User: Here is the target, a pseudomurein-binding repeat containing protein from Methanobacteriales, or possibly one domain of it: MYIVIAHMEEAGDRVTGFMKSEGRLPNYVNCLCYDTLEVDHNIVDQNVTMPQFLYMATALLGSNGSVEIRDVNPASSPLDHMVSGQILESEYRSMAQNIKNFIESNGKAPNYANSSLGKIPFDMLIYIYARIYSFMGSYHMPPEHINIGFLQEDDSIEQV

And here is the starting minibinder, 93 residues long: SEKTPEEWLQEMAELHQKLLDMLEKAKAGEKVDPTEAVSTYRRAVRALTKGHGGEKTDEFKATLKEIHKALVEILKAAGSKPNSLYASMSSNQ

Structure prediction before any mutation:
């Protein structure tokens, strides 16, 4: 099963919407995907976990246009604190590469990612990358930055 | 967006028609830009999703298959072949 940018943008909108309304991670998100990369492929749907979502989101930013869906174990002991501030495009791309490499090497989601703002916990990583793909679906370009720590008070995060 | 579901479905219908027009041009031997076809497809999928409120009903899936089929036929008729199809659907446009 394979995901491309259109599928990730659709899934990003769903995750972003759920987290804004419910204030927590969804258990899974239903993703559109292709069964093969052949021209005569089928469009199907598959439920993916938040560890799988994070892998697909981070891997697709550095890919040639598709990512294979894989198993990803939950983070062992996710951090549960909040950080706030701004993450520039160069940084969320660098973080994505580090997250992708961690998942590929360890078979599980990270507890956090290192950043200029300190350690960003797993739950906030989901919201960051969901918003990045939601922004790309709306504006057809990567966001120059993402603001974090403004979950319920500033919807402009997706438009900046 | 501030669009209603009905406005989203109208946008989807316009984008789907744009794909069908590109297909007719490609079938007639006219040159069609595969990057524009993929971009139109991405926008149509998003509009369809928004128009259905994010629900993957049988109607949503049937319409998605029609939009996707139009893209595939454009790329085949324009001589854009296998691996470039998925690469041209990437985010780096």
């Amino acid at each position: 099963m394979y995901i491309v940018i259109a599928h990730m943008e659709e899934a990003g909108d769903r995750v972003t919407g759920f987290m804004k309304s419910e204030g927590r991670l969804p258990n899974y998100v239903n993703c559109l995907c292709y069964d093969t990369l052949e021209v005569d492929h089928n469009i199907v749907d598959q439920n993916v976990t938040m560890p799988q979502f994070l892998y697909m989101a981070t891997a697709l930013l550095g890919s040639n246009g598709s990512v294979e869906i894989r198993d990803v174990n939950p983070a062992s002991s996710p951090l549960d604190h909040m950080v706030s501030g701004q993450i520039l495009e160069s940084e969320y791309r660098s973080m994505a590469q580090n997250i992708k490499n961690f998942i590929e090497s360890n078979g599980k989601a990270p507890n956090y990612a290192n950043s200029s703002l300190g350690k960003i916990p797993f739950d906030m990583l989901i919201y960051i990358y969901a918003r990045i793909y939601s922004f790309m679906g709306s504006y057809h370009m990567p966001p120059e930055h993402i603001n974090i720590g403004f979950l319920q008070e500033d919807d402009s995060i997706e438009q900046v | 967006s501030e669009k209603t579901p009905e406005e989203w479905l109208q946008e989807m219908a316009e984008l789907h028609q744009k794909l069908l027009d590109m297909l007719e041009k490609a079938k007639a031997g006219e040159k069609v830009d595969p990057t524009e076809a993929v971009s139109t497809y991405r926008r149509a999928v998003r509009a369809l999703t928004k128009g259905h409120g994010g629900e993957k009903t049988d109607e949503f899936k049937a319409t998605l298959k029609e939009i996707h089929k139009a893209l595939v036929e454009i790329l085949k008729a324009a001589g854009s072949k296998p691996n470039s199809l998925y690469a041209s659907m990437s985010s780096n446009q």

What is the site like?

Advisor: On the target, it includes a helical stretch from Ile5 to Arg14 with several charges, strand residues such as Leu32, Tyr34 and Ile43, a loop from Leu37 to His41, and patches near Asn64 and Ser138. The starting binder has no reliable pose. All structures and binding effects here are computed predictions, not laboratory measurements.

User: What happens if we mutate the binder's glycine 54 to valine and glutamate 55 to phenylalanine?

Advisor: The mutant ranks about the same. The model cannot place the binder with or without these hydrophobic loop residues, so there are no contacts to compare. The start remains the parent sequence, the best design so far, on which each mutant is built.

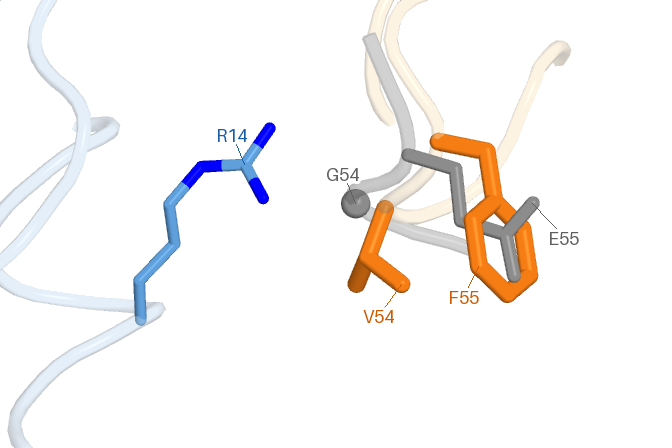
Glycine 54 to valine and glutamate 55 to phenylalanine near target Arg14, with old side chains gray, new ones orange and target residues blue. In every panel, a dashed line is a polar contact in that particular model; the description keeps to bonds found in a majority of the models.

User: What about leucine 85 to tryptophan?

Advisor: This ranks better and becomes the parent sequence. The binder now has a pose, although Trp85, in a loop, only grazes target Asn64. So faint a contact does not explain the gain.

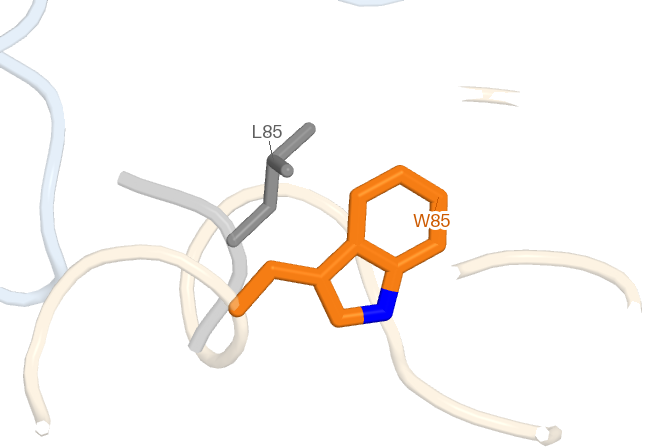
Leucine 85 to tryptophan, with no target residue near enough to draw.

User: And lysine 56 to isoleucine?

Advisor: That is expected to hurt, so it is dropped. From its loop, binder Lys56 forms a salt bridge with target Glu10, hydrogen bonds to Asn30 and packs against Leu32, despite the like charge of Arg14 nearby. Isoleucine packs against target Arg14, Asn30 and Leu32 but cannot make the polar contacts, which probably matter more.

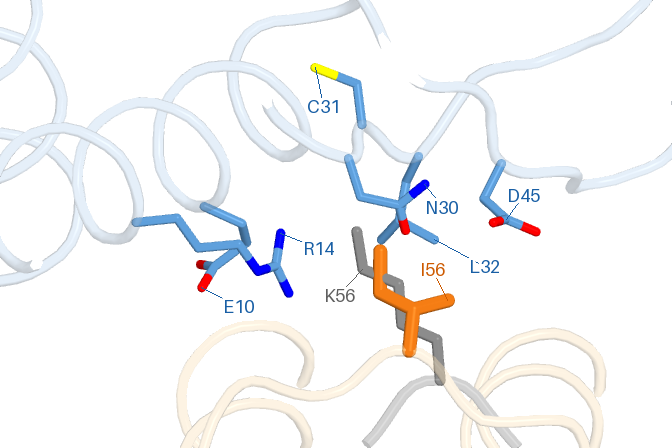
Lysine 56 to isoleucine among target Glu10, Arg14, Asn30 and Leu32.

User: Suppose we change lysine 56 to glutamate and lysine 65 to glycine.

Advisor: The mutant ranks far worse and has no dependable pose. Glutamate would put a negative charge where lysine pairs with target Glu10. Binder Lys65 only skims target His41, Asn42 and Ile43, but glycine could destabilize the third helix, where it sits. Either mutation may be responsible.

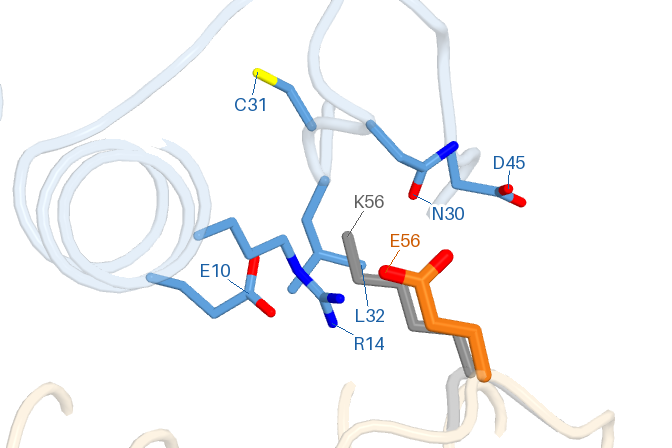
Lysine 56 to glutamate near target Glu10, Arg14 and Asn30.

User: How about glycine 54 to tryptophan with lysine 65 to asparagine?

Advisor: This pair is expected to hurt badly, and the model can no longer place the binder. In the parent sequence, the backbone of Gly54 hydrogen bonds to target Arg14. Tryptophan might constrain that loop, while asparagine suits a helix less well than the lightly contacting Lys65. Their effects cannot be separated here.

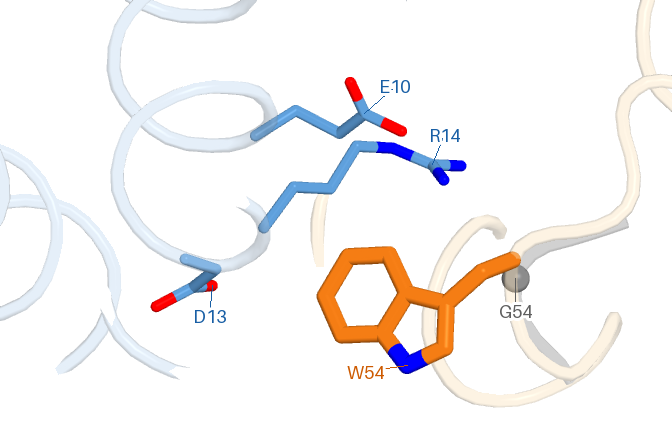
Glycine 54 to tryptophan beside target Glu10, Asp13 and Arg14.

User: What does asparagine 92 to glutamine do?

Advisor: It ranks worse. Asn92, in the binder's tail, has no lasting target contact, and the longer glutamine just brushes target Met141. The contacts offer no clear reason for the drop.

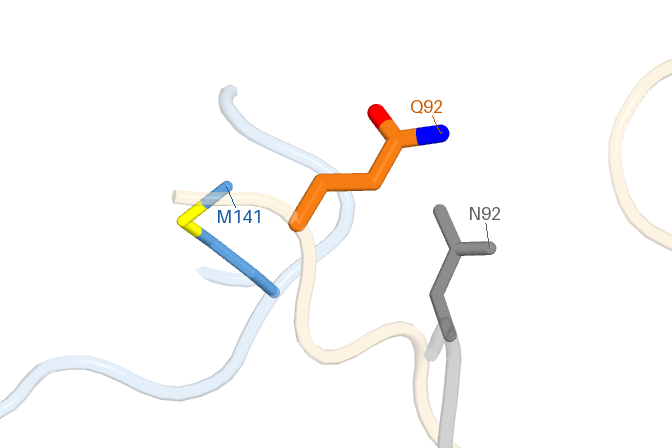
Asparagine 92 to glutamine near target Met141.

User: And histidine 68 to leucine with lysine 69 to glutamine?

Advisor: Together they rank far worse, leaving no reliable pose. On the binder's third helix, His68 packs against and hydrogen bonds to target Tyr34 and His41, while Lys69 rests on Val39. Leucine's side chain cannot form those bonds, a plausible cause, though the glutamine may contribute.

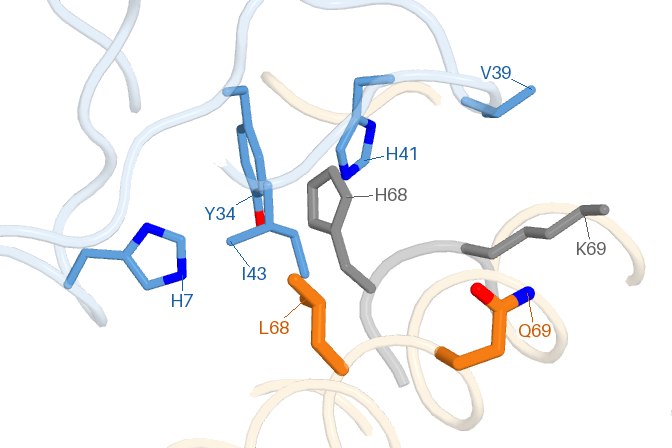
Histidine 68 to leucine and lysine 69 to glutamine near target Tyr34, Val39 and His41.

User: What about arginine 46 to tyrosine and lysine 56 to arginine?

Advisor: This mutant ranks far better and is the new parent sequence. On the binder's second helix, Arg46 has a salt bridge to target Asp13 and contacts Gly137 and Ser138. Tyrosine gives up the salt bridge but packs against target Glu9, Asp13, Gly137 and Ser138, and hydrogen bonds to Asp13, Ser138 and the Ser134 backbone. A broad ring with a hydroxyl seems suited to this polar patch.

Binder Arg56 keeps lysine's bonds to target Glu10 and Asn30 and adds packing against Arg14 and Asn30. Meanwhile, binder Tyr41 switches its hydrogen bond from target Tyr34 to His7. Neither mutation can be credited alone.

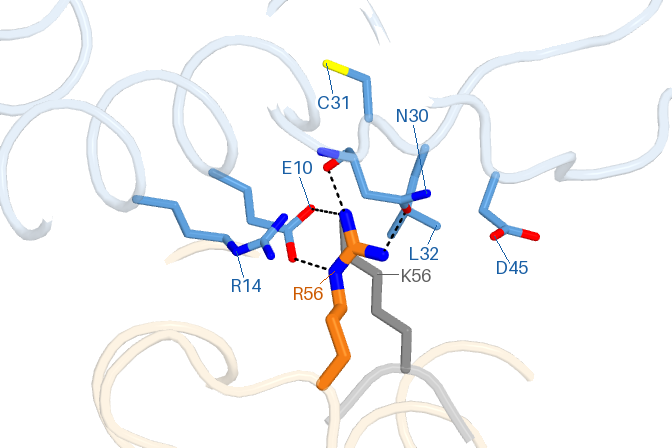
Lysine 56 to arginine among target Glu10, Arg14, Asn30 and Leu32.

User: What if we change leucine 64 to histidine and histidine 68 to glutamine?

Advisor: Expect that to hurt considerably. Binder Leu64, on the third helix, lightly touches target His7, Leu32 and Ile43, whereas histidine packs against Ile43 and hydrogen bonds to Tyr34. Binder Gln68 keeps the bond to target His41 but loses packing against Ile43, and binder Tyr41 leaves target His7. The new bond apparently cannot offset these losses.

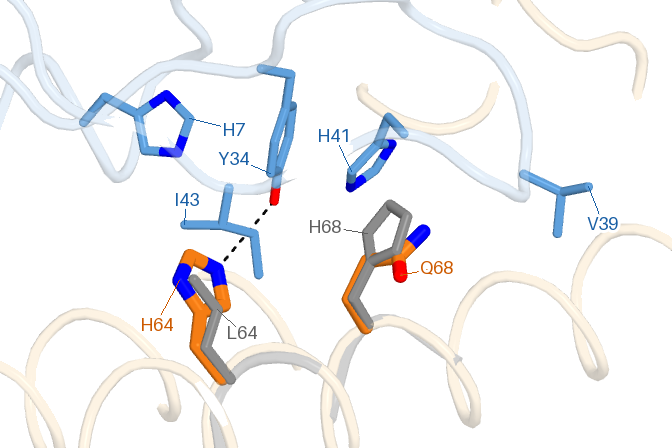
Leucine 64 to histidine and histidine 68 to glutamine near target Tyr34, His41 and Ile43.

User: And lysine 50 to histidine with leucine 75 to methionine?

Advisor: That ranks far worse. On the binder's second helix, the salt bridge from Lys50 to target Asp13 becomes just a hydrogen bond, and neighboring Tyr46 loses its bonds to target Asp13 and Ser134. On the third helix, Met75 loses leucine's light touch on target Val39. The weakened network around Asp13 is a likely cause, though neither mutation is isolated.

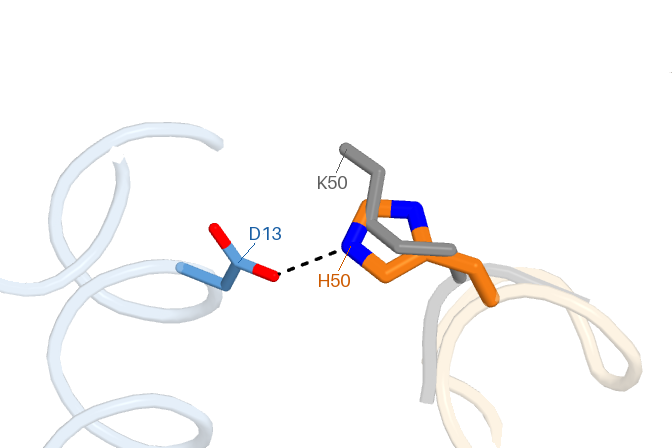
Lysine 50 to histidine beside target Asp13.

User: How do tyrosine 86 to lysine and alanine 87 to threonine fare?

Advisor: The mutant ranks far worse, and its pose shifts. Tyr86, in the binder's tail, packs against target Val4, Tyr34 and Gly65, while lysine merely skims Gly65 and Ser66. Binder position 87 trades faint contact with target Asn64 and Gly65 for faint contact with Ser63. Losing the ring's packing may be the larger problem.

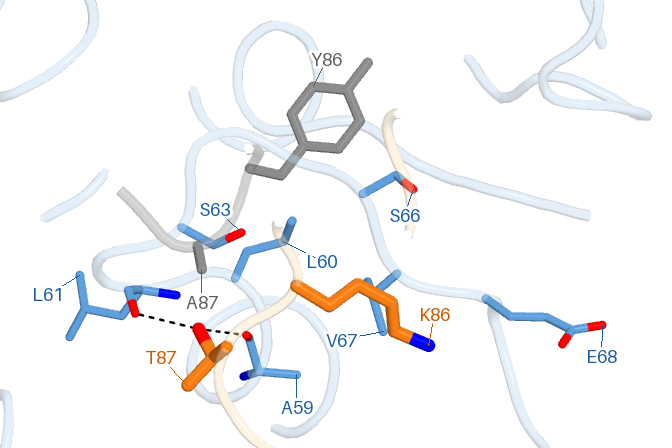
Tyrosine 86 to lysine and alanine 87 to threonine near target Leu61, Ser63 and Ser66.

User: What about arginine 42 to tryptophan?

Advisor: It is expected to hurt a great deal. Arg42, on the binder's second helix, packs against target Ile5, Ala6 and Glu9 and forms a salt bridge with Glu9. Tryptophan packs only against Val4 and Ala6, and binder Tyr41 and Val45 lose their packing on target His7. The ring seems a poor substitute for a long, charged side chain.

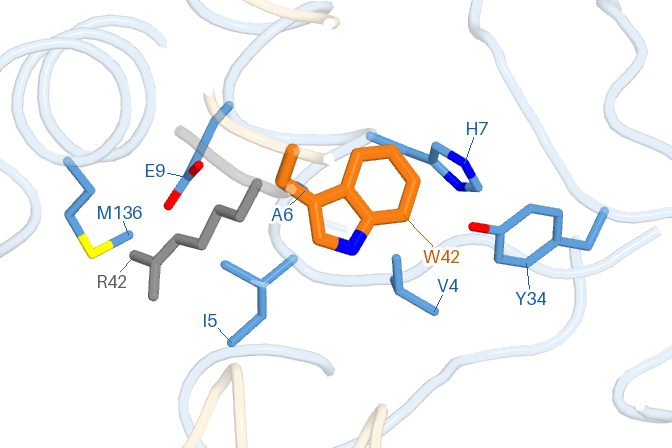
Arginine 42 to tryptophan near target Val4, Ile5, Ala6 and Glu9.

User: And histidine 68 to methionine?

Advisor: This ranks far worse. Methionine packs against target Tyr34 and His41 but loses the hydrogen bond to His41 and the packing on Ile43, and the pose moves. Glutamine kept that bond in a paired mutant that also fell, so histidine's ring shape may matter along with its polarity.

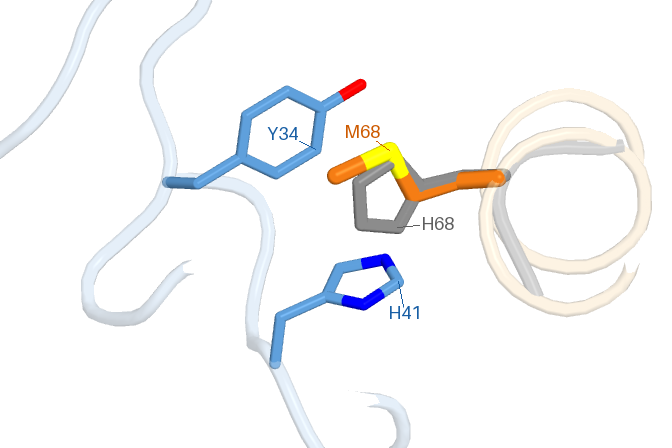
Histidine 68 to methionine beside target Tyr34 and His41.

User: What happens with tyrosine 41 to glycine and serine 91 to tyrosine?

Advisor: The mutant ranks far worse, with no trustworthy pose. Glycine removes the ring on the binder's second helix that packs against target Ala6 and His7 and hydrogen bonds to His7. In the tail, Ser91 lightly touches target Leu61 and Arg93, where tyrosine might be too bulky. Either could cause the drop.

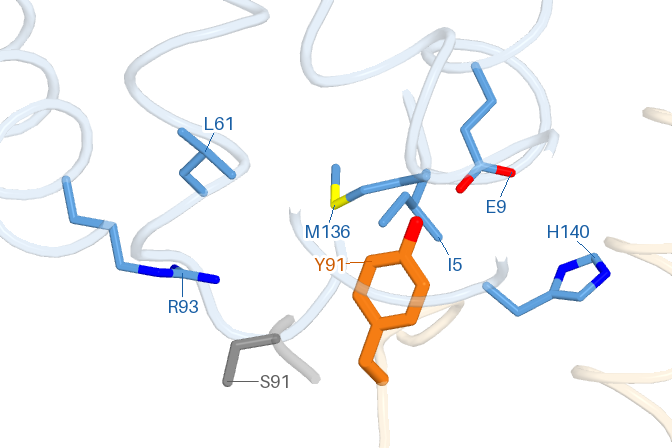
Serine 91 to tyrosine near target Leu61, Arg93 and Met136.

User: What about glycine 54 to tryptophan on its own?

Advisor: It ranks worse. Glycine only grazes target Arg14 in this parent sequence, whereas tryptophan packs against Asp13, Arg14 and Gly17 and hydrogen bonds to Asp13 and, through its backbone, Arg14. However, binder Tyr41 and Val45 lose contact with target His7. The local gain appears to cost a better fit elsewhere.

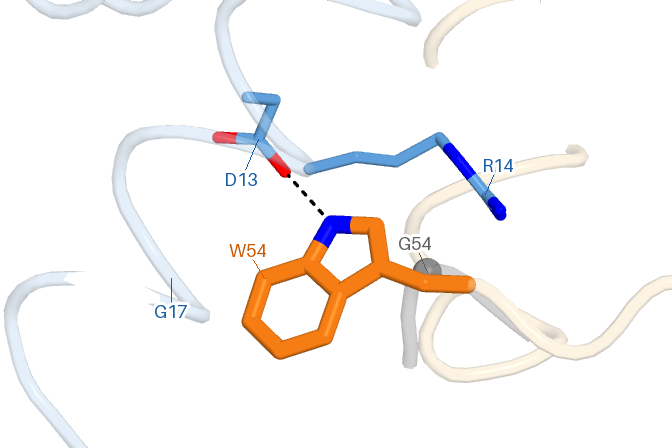
Glycine 54 to tryptophan beside target Asp13, Arg14 and Gly17.

User: And arginine 56 to methionine with leucine 64 to aspartate?

Advisor: These are expected to hurt, and the pose shifts. Binder Met56 loses the bonds to target Glu10 and Asn30 and lies against Leu32, Ile43, Val44 and Asp45. Binder Asp64 gains hydrogen bonds to target Tyr34 and His41, but binder Tyr41 again leaves His7. The result fits a preference for positive charge at 56, though aspartate may share the blame.

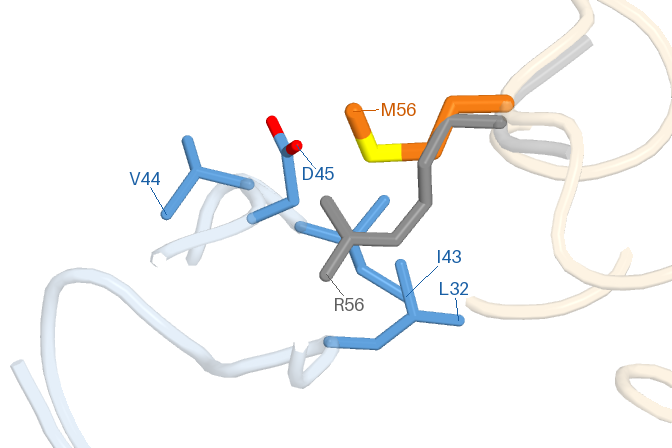
Arginine 56 to methionine near target Leu32, Ile43, Val44 and Asp45.

User: How about proline 5 to leucine and serine 80 to valine?

Advisor: This mutant ranks better and becomes the parent sequence. Position 5, in the binder's first helix, has no stable target contact either way. Val80, in a loop, brushes target Val39, where serine had no steady contact. Binder Leu75 now packs against target Val39 as Val72 and Lys76 let go of it, and Trp85 gains a hydrogen bond to the target's Leu37 backbone. A better fit around that loop may explain the gain, but neither mutation is isolated.

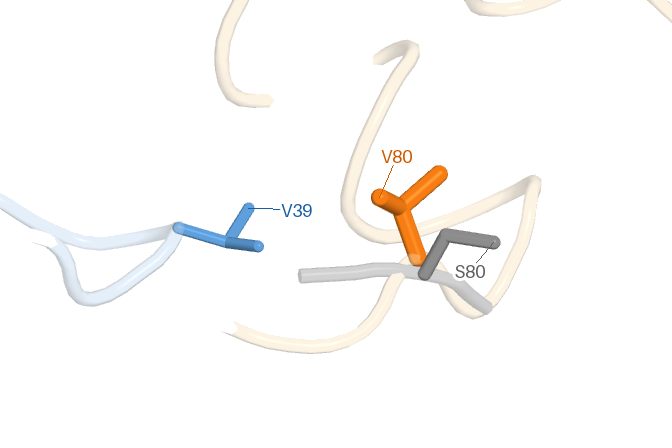
Serine 80 to valine beside target Val39.

User: Which design is best overall?

Advisor: The latest parent sequence, which carries Leu5, Tyr46, Arg56, Val80 and Trp85. It ranks far better than the start, and its predicted interface is confident.

Its sequence is: SEKTLEEWLQEMAELHQKLLDMLEKAKAGEKVDPTEAVSTYRRAVYALTKGHGGERTDEFKATLKEIHKALVEILKAAGVKPNSWYASMSSNQ

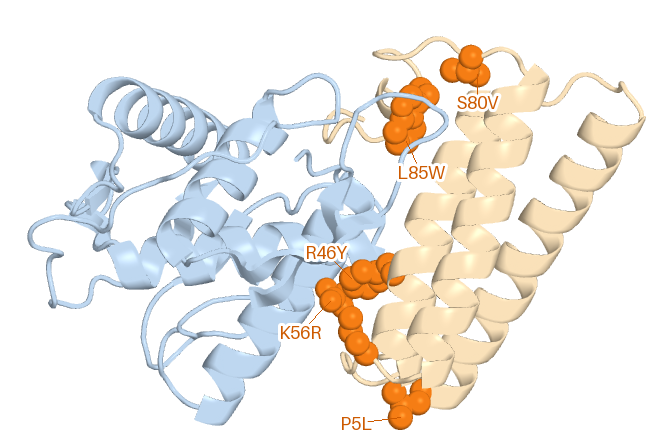
The whole final complex, with the target pale blue, the binder pale orange and side chains that differ from the start as orange spheres.

User: So what does this target want from a binder?

Advisor: The predictions favor long, positive side chains facing the target's acidic helix: binder Arg42 at Glu9, Lys50 at Asp13 and Arg56 at Glu10. They also favor rings that both pack and hydrogen bond: binder Tyr41 at target His7, Tyr46 between Asp13 and Ser138, His68 at His41, and Trp85 by Tyr34 and the Leu37 loop. Binder Tyr86 adds packing near target Gly65, while hydrophobic Phe60, Leu64 and Leu75 cover target Leu32, Ile43 and Val39. Some of these roles rest only on paired mutations or modelled contacts.

The predictions argue against removing the positive charge at binder positions 42 or 56, replacing His68, or putting tryptophan at 54. Be wary, too, of new contacts that come with binder Tyr41 leaving target His7, a recurring feature of mutants that rank worse.